A binder for this site on a thermonuclease family protein from Labrys had to reconcile two kinds of chemistry. The largely helical surface mixed aliphatic and aromatic side chains, which favor burial, with charged and polar groups, which are costly to strip of water unless given a partner. The starting design, an 83-residue minibinder, met it with two helices. All structures and effects on binding were computed rather than measured.

Target sequence: MIKPVTILLLAATALVAPSWAKVRTMPPRTDVVEGFELRVIDGDTVALGDVRLRIENIDAPETGHASCWYEKQLGQASADILAEFLVGQRVTIRYIGRIDRYDRPLVRIANRVGDVGEQMVKARAALPWAYGAKAKAWRKAQWCGGK

Starting binder sequence: DDDDDDDDRRARNSSSSRDRRAELYEIIAEAFDRLISEFKARARSNDDSGDGSDDDEEALMAEFKRRFKKKLRKVVEELRAAQ

Folding the sequences together gives this model.
């Protein structure tokens, strides 16, 4: 007689599968593309074809969802700086293996000089990314005058 | 007694290259801050004058953006060369 034991084995294999479903991931990989293949959306987000890529080590002022007029202007200028770090050269996209809650793979981008996110911070076009609501509020205060 | 200028020149050249990259990043940051300062000034003017701004104001802001992008491109080209 076939017993419930067979069902138990199937349930065990199903339970192993959900552990990866809690963390949105992908295999890490590295691509090399021409800078013109990347469309700059804002100072920390680019598109490669239909896929939006989030530069994981920085936070830049918003353009489309800016909280104030200054943030919108900063966002436009920040995006222009990012575009200049990409244009006219080949760049390396390193997918770190995580996907954020908006379905954007998290990446590091490097040009001939080095990590582009770090260059954005050196140019004061972006801030280092930090987790949490206090860090987010602090970054917003920097871009909207903080007073 | 000859100076050991070969070692001194190499040290100066190496330090000068790293110092130059830091200077170039600072030039970008200053250009960015200047652009924002000009936009702030225009925002205050728009608030005060209402709809008094016209094609001349828009043209002026576009000129600031164009000069910023031109300077940015020049500095980024130097950063690539200073690698």
């Amino acid at each position: 007689m076939i017993k419930p034991v067979t069902i138990l084995l199937l349930a065990a294999t199903a339970l192993v599968a959900p552990s990866w479903a809690k963390v949105r991931t992908m295999p890490p990989r590295t691509d090399v593309v021409e800078g013109f293949e990347l469309r700059v959306i804002d100072g920390d987000t680019v598109a490669l074809g239909d896929v939006r890529l989030r530069i994981e080590n920085i936070d830049a002022p918003e353009t489309g969802h800016a909280s104030c007029w200054y943030e919108k202007q900063l966002g436009q200028a920040s995006a222009d700086i990012l575009a200049e770090f990409l244009v006219g050269q080949r760049v390396t996209i390193r997918y770190i293996g995580r996907i954020d809650r908006y379905d954007r793979p998290l990446v590091r981008i490097a040009n001939r000089v080095g990590d582009v996110g770090e260059q954005m911070v050196k140019a004061r076009a972006a801030l280092p990314w930090a987790y949490g609501a206090k860090a987010k509020a602090w970054r917003k205060a920097q871009w909207c005058g903080g007073k | 007694d000859d100076d050991d200028d070969d070692d001194d020149r190499r040290a100066r050249n190496s330090s000068s290259s790293r110092d130059r990259r830091a200077e170039l990043y600072e030039i970008i940051a200053e250009a960015f801050d200047r652009l924002i300062s000009e936009f702030k000034a225009r925002a205050r003017s728009n608030d005060d004058s209402g709809d008094g701004s016209d094609d001349d104001e828009e043209a002026l802001m576009a000129e600031f953006k164009r000069r910023f992008k031109k300077k940015l491109r020049k500095v980024v080209e130097e950063l690539r060369a200073a690698q």

Each trial introduced substitutions into the baseline, the best binder design up to that point.

## Trial 1: Leu72Lys

Leu72, on the binder's second helix, lay against target Ile81 and Glu84. Once Leu72Lys was in the sequence, predicted affinity was far lower, and leucine was retained. No reliable bound structure emerged. Although lysine could in principle pair with Glu84, the cost of placing a charge against Ile81 probably dominated.

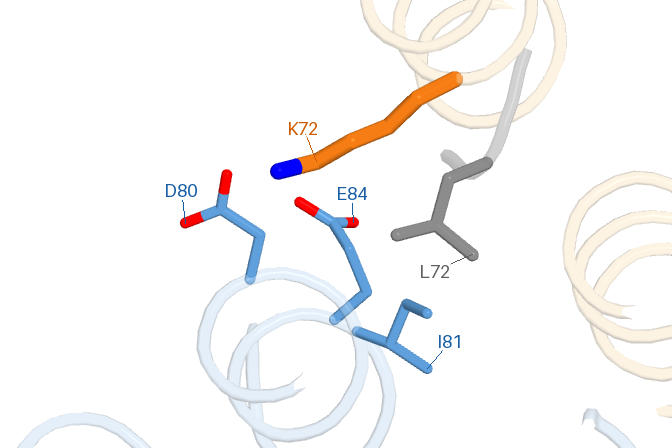
Leu72Lys beside target Asp80, Ile81 and Glu84, with the old side chain in gray, the new in orange and target residues in blue. Throughout, dashed lines are the polar contacts of just the one model drawn; some don't hold up in repeat predictions, and the text doesn't count them.

## Trial 2: Phe68Leu

Phe68Leu removed a second-helix ring that rested on target Ala77 and Ile81. The prediction was that binding went down, so the baseline stood. The variant could not be placed with confidence, but since leucine is also hydrophobic, the ring's size or shape seemed to matter.

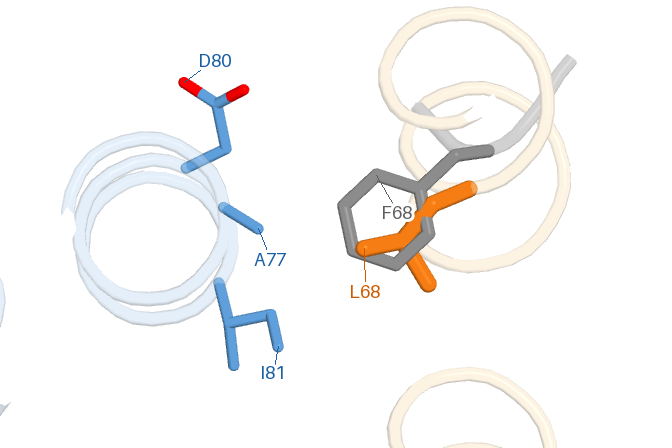
Phe68Leu with target Ala77, Asp80 and Ile81.

## Trial 3: Ala29Leu and Leu79Met

Ala29Leu enlarged a first-helix residue seated against target Ala123 and Arg124, while Leu79Met altered a second-helix residue that grazed target Phe85 and Val113. With both in place, the binder was expected to bind far worse, and neither was kept. The bound geometry was uncertain. Crowding at position 29 was a plausible cause, although the two effects could not be separated.

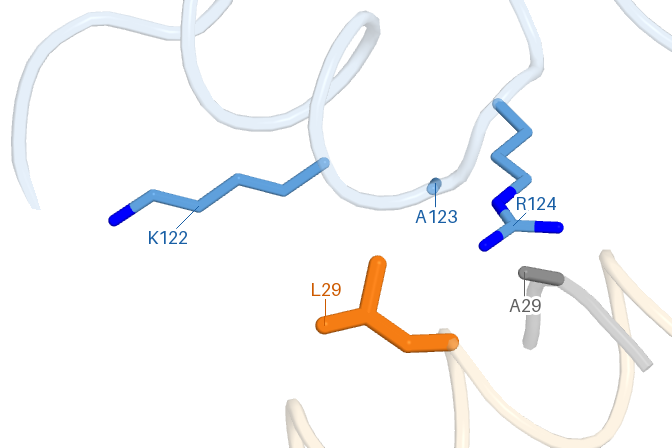
Ala29Leu with target Lys122, Ala123 and Arg124.

## Trial 4: Ala29Pro

Ala29Pro changed only the alanine facing target Ala123 and Arg124. With this substitution, the design ranked below the baseline in predicted binding and was set aside. No dependable model of the complex resulted. Proline lacks the amide hydrogen needed for helical hydrogen bonding and may have distorted the first helix.

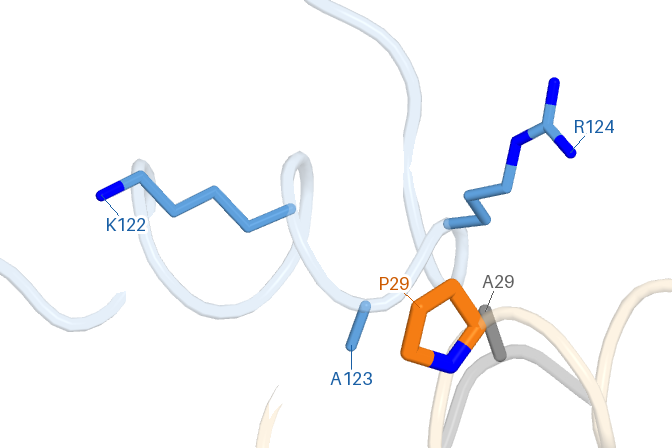
Ala29Pro with target Lys122, Ala123 and Arg124.

## Trial 5: Leu72His

Leu72His put an imidazole where leucine had met target Ile81 and Glu84. The variant was classed as strongly affinity-lowering in the predictions and was discarded. Its contacts could not be established, but a rigid, polar ring was presumably a poor replacement for an aliphatic partner to Ile81.

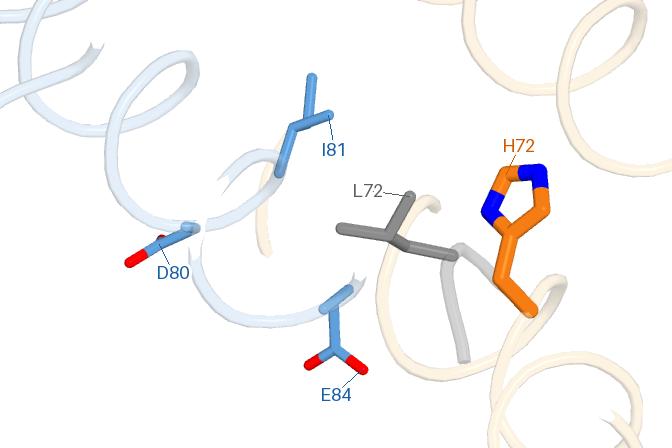
Leu72His with target Asp80, Ile81 and Glu84.

## Trial 6: Met61Phe

Met61Phe replaced a second-helix methionine that only brushed target Trp69. The variant's computed affinity came out about even with that of the baseline, which was retained. Phe61 packed against target Trp69 and Gln73, and binder Glu57 also reached Trp69, but binder Arg80 lost its hydrogen bond to the backbone of target Glu84. These changes may have offset one another.

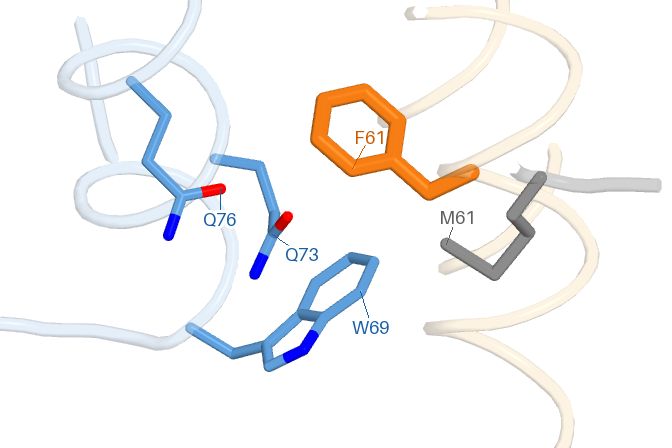
Met61Phe with target Trp69, Gln73 and Gln76.

## Trial 7: Ala29Asp

Ala29Asp introduced a carboxylate where a methyl group had touched target Ala123 and Arg124. Once it was present, modelled affinity was much lower, so alanine stayed. No trustworthy binding arrangement was found. Despite the nearby arginine, aspartate was probably too costly to desolvate in so close a contact, and it also favors helices less than alanine does.

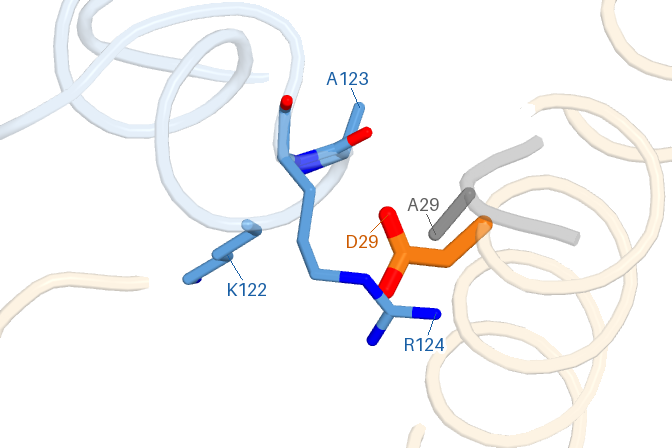
Ala29Asp, overlaid on the earlier design's pose, with target Lys122, Ala123 and Arg124.

## Trial 8: Leu72Asp

Leu72Asp exchanged the leucine against target Ile81 and Glu84 for a short acidic residue. The calculation put binding sharply down, leaving the baseline unchanged. The complex was poorly defined. Repulsion from Glu84 may have contributed, but lost hydrophobic packing better explained why lysine and histidine had fared similarly.

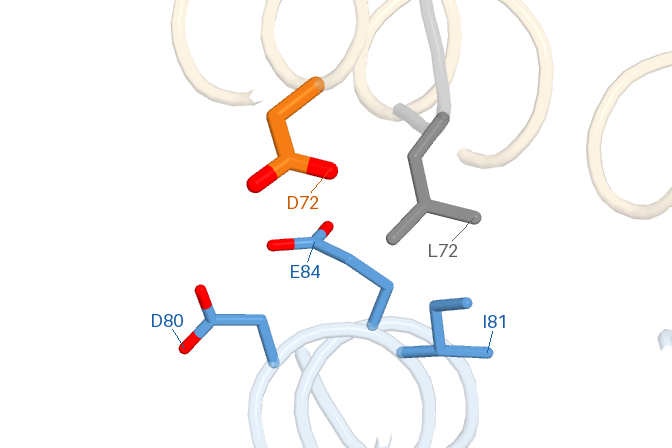
Leu72Asp with target Asp80, Ile81 and Glu84.

## Trial 9: Tyr25Phe

Tyr25Phe removed the hydroxyl from a first-helix ring that contacted target Gln119 and Lys122. With phenylalanine in place, the design was predicted to bind better and became the baseline. Phe25 kept those partners and added target Phe85 and Val113. Without a hydroxyl to solvate, the ring could probably settle closer to these nonpolar residues.

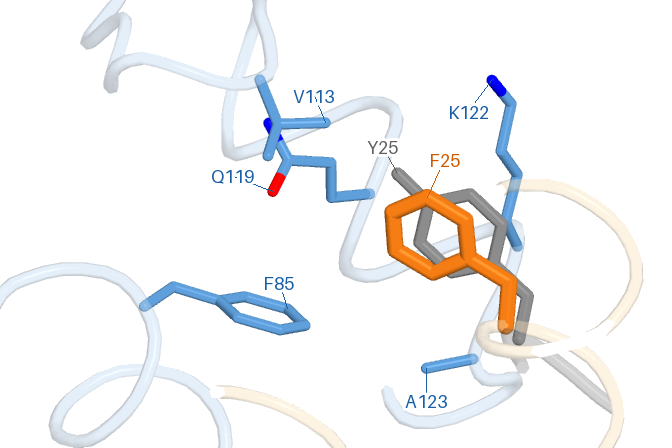
Tyr25Phe with target Phe85, Val113, Gln119, Lys122 and Ala123.

## Trial 10: Arg12Pro

Arg12Pro affected an early part of the first helix, where arginine made no persistent contact with the target. The design ranked alongside the baseline as a predicted binder and was not adopted. Pro12 likewise had no lasting partner, so any backbone disturbance was probably too remote to affect the interface.

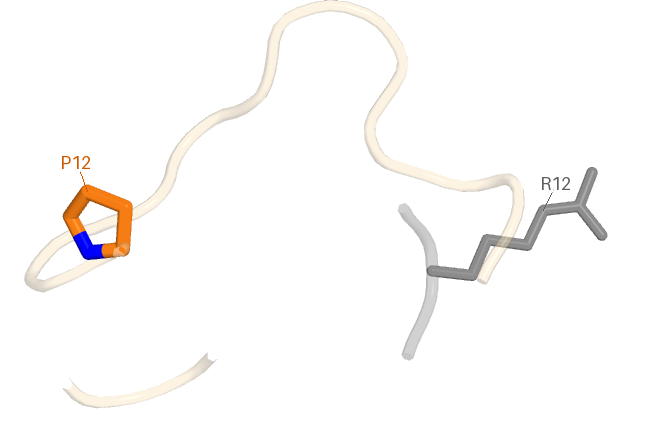
Arg12Pro, with the old binder overlaid on the new pose and no target residue near enough to be drawn.

## Trial 11: Met61Arg

Met61Arg placed a charge at the methionine that, in this baseline, packed against target Trp69. The substitution was predicted to be severely affinity-lowering and was dropped. No secure model was available to explain so large an effect. The earlier tolerance of phenylalanine suggested that this position preferred a nonpolar side chain.

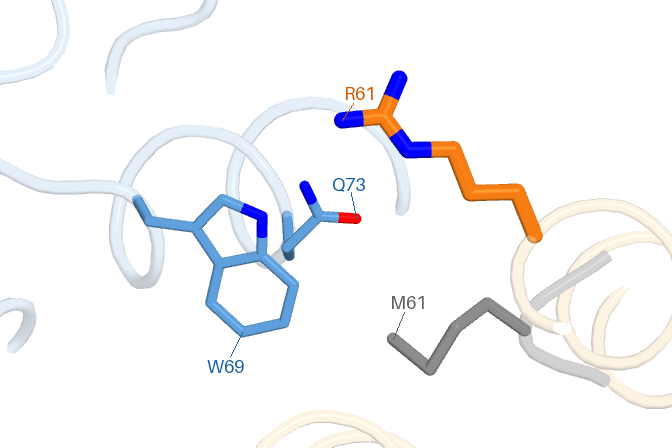
Met61Arg, overlaid on the earlier design's pose, with target Trp69 and Gln73.

## Trial 12: Arg21Leu and Lys65Asn

Arg21Leu replaced a first-helix residue lying against target Val113, and Lys65Asn shortened a second-helix residue hydrogen-bonded to target Gln73 and Gln76. Set against the baseline, the variant's predicted affinity came out far behind, and both substitutions were rejected. Its placement on the target was unresolved. Asparagine may have been too short to reach the glutamines, but the loss of Arg21 could equally have been responsible.

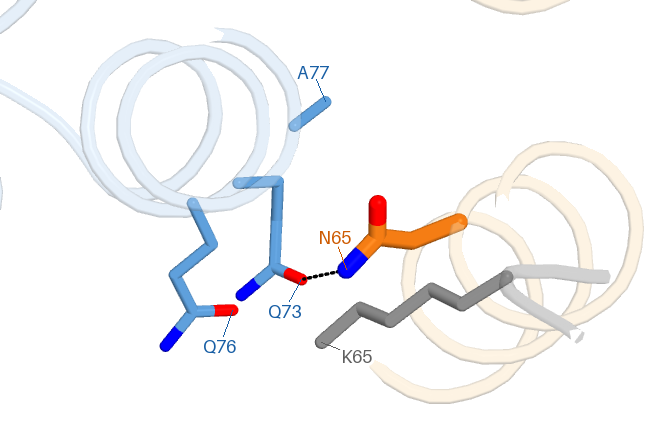
Lys65Asn with target Gln73, Gln76 and Ala77.

## Trial 13: Ile36Ala

Ile36Ala trimmed a first-helix side chain that rested on target Leu74. Once alanine was in the sequence, predicted affinity was far higher, and this design, which also carried Tyr25Phe, became the baseline. Ala36 made only glancing contact with target Tyr70 and Leu74, so the contacts did not explain the gain. Removing the branched side chain may have relieved crowding or stabilized the helix.

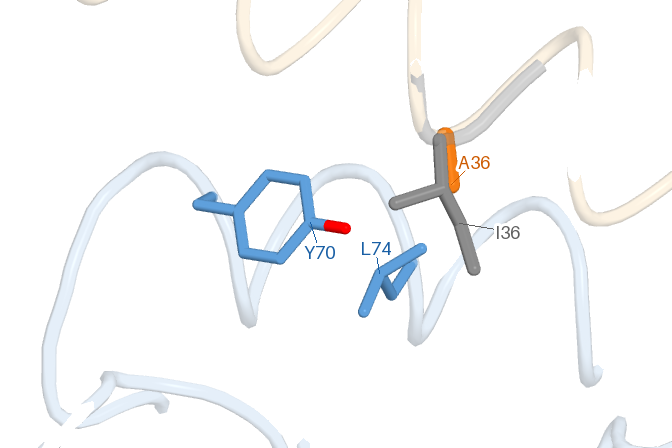
Ile36Ala with target Tyr70 and Leu74.

## Trial 14: Leu72Gln

Leu72Gln presented a neutral amide in place of the leucine touching target Ile81 and Glu84. Binding was computed to fall steeply, and the baseline was kept. Although no reliable geometry emerged, the result suggested that polarity was enough to disrupt this contact, even without a charge.

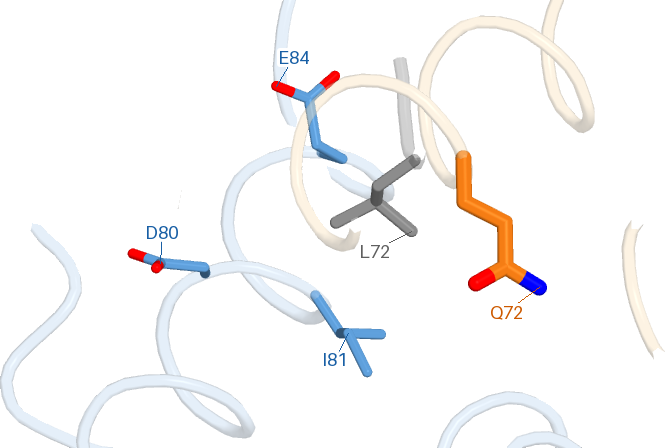
Leu72Gln, overlaid on the earlier design's pose, with target Asp80, Ile81 and Glu84.

## Trial 15: Lys69Arg

Lys69Arg preserved the positive charge of a second-helix residue lying against target Asp80. With arginine in place, the design was expected to bind about as well as before, and lysine was retained. Arg69 formed a salt bridge with Asp80. Elsewhere, binder Phe32 gained contact with target Ser78, while binder Leu79 lost contact with target Val113. The ion pair may have done little more than repay its desolvation cost.

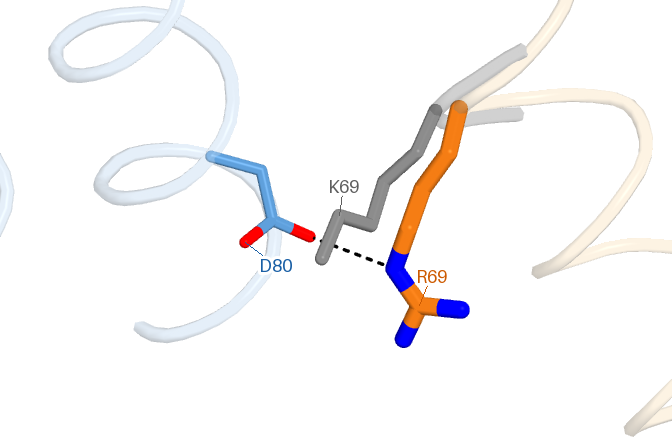
Lys69Arg with target Asp80.

## Trial 16: Phe32Tyr and Ala82Val

Phe32Tyr added a hydroxyl to a first-helix ring surrounded by target Leu74, Ala77, Ile81, Arg124 and Ala125. It came with Ala82Val, at a loop position lacking any consistent target contact. The design ranked above the baseline in predicted binding, and both substitutions were carried forward.

Tyr32 kept the ring's partners and also packed against and hydrogen-bonded to target Ser78, whereas Val82 remained without a regular partner. Binder Ile28 and Leu72 gained contacts with target Ile81 and Asp80, respectively, and binder Lys65 lost its hydrogen bond to target Gln76. The bond to Ser78 offered a plausible explanation, but neither substitution was tested alone.

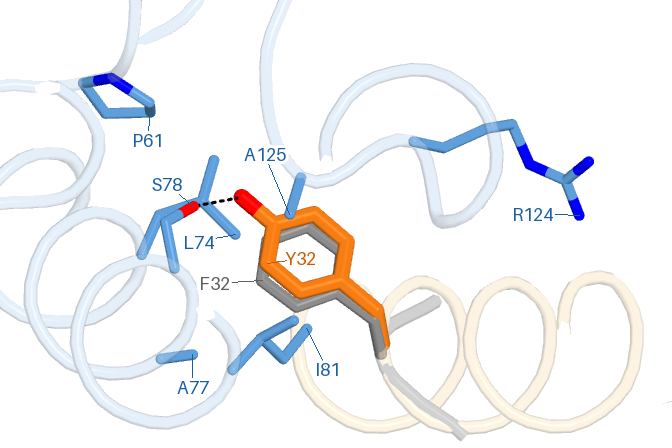
Phe32Tyr with target Pro61, Leu74, Ala77, Ser78, Ile81, Arg124 and Ala125.

## Trial 17: Lys69Arg

Lys69Arg recurred in the new baseline, where lysine already made both a packing contact and a salt bridge with target Asp80. The variant was classed as roughly affinity-preserving in the predictions and was not adopted. Arginine reproduced both interactions, suggesting that either cation could serve.

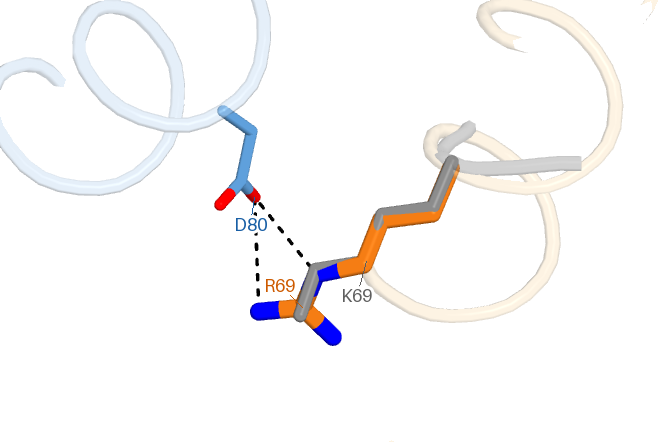
Lys69Arg beside target Asp80.

## Trial 18: Ile28Phe

Ile28Phe enlarged a first-helix residue nestled against target Ile81, Phe85 and Ala123. The variant's modelled affinity came out far behind that of the baseline, so isoleucine remained. The complex could not be modelled with confidence. A rigid ring probably did not fit the space that isoleucine had filled, despite the hydrophobic surroundings.

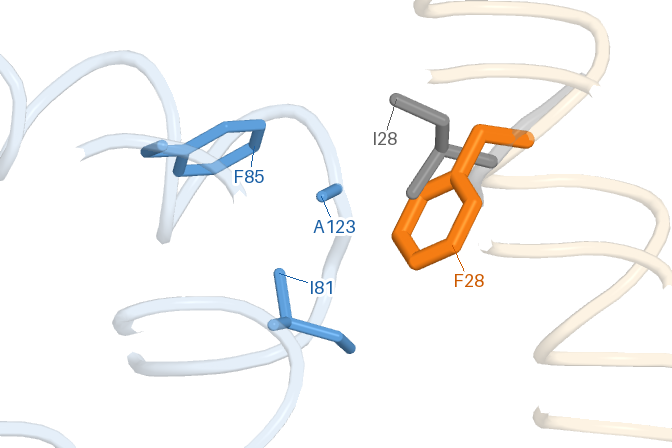
Ile28Phe with target Ile81, Phe85 and Ala123.

## The resulting design and the preferences of the site

The best design was that of trial 16, which combined Tyr25Phe, Phe32Tyr, Ile36Ala and Ala82Val. It was predicted to bind far better than the starting design, through a confidently modelled interface.

Final binder sequence: DDDDDDDDRRARNSSSSRDRRAELFEIIAEAYDRLASEFKARARSNDDSGDGSDDDEEALMAEFKRRFKKKLRKVVEELRAVQ

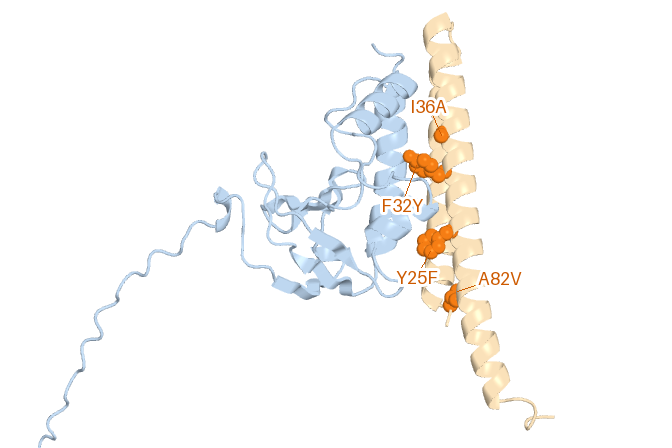
The final complex, with the target in pale blue, the binder in pale orange and side chains differing from the start as orange spheres.

The predictions favored a closely fitted hydrophobic core around target Ile81 and Phe85. On the binder's first helix, this meant phenylalanine over tyrosine at position 25, isoleucine at 28, and alanine at 29 and 36. Position 32 held an aromatic ring, and tyrosine there reached target Ser78, although its predicted benefit was seen only together with Val82. On the second helix, phenylalanine was preferred to leucine at 68, and leucine at 72 was strongly preferred to every polar or charged replacement tried. Methionine or phenylalanine at 61 suited target Trp69.

Around this core, the model paired binder Glu26 and Asp33 with target Arg124, binder Lys65 with target Gln73, and binder Arg73 with target Glu84, although none of these pairs was tested individually. Lysine and arginine at binder position 69 served about equally opposite target Asp80. The predictions argued against polarity at binder position 72, proline or aspartate at 29, a bulky ring at 28 and arginine at 61. Extra contacts alone did not ensure better predicted binding, and the largest gain came from making a side chain smaller.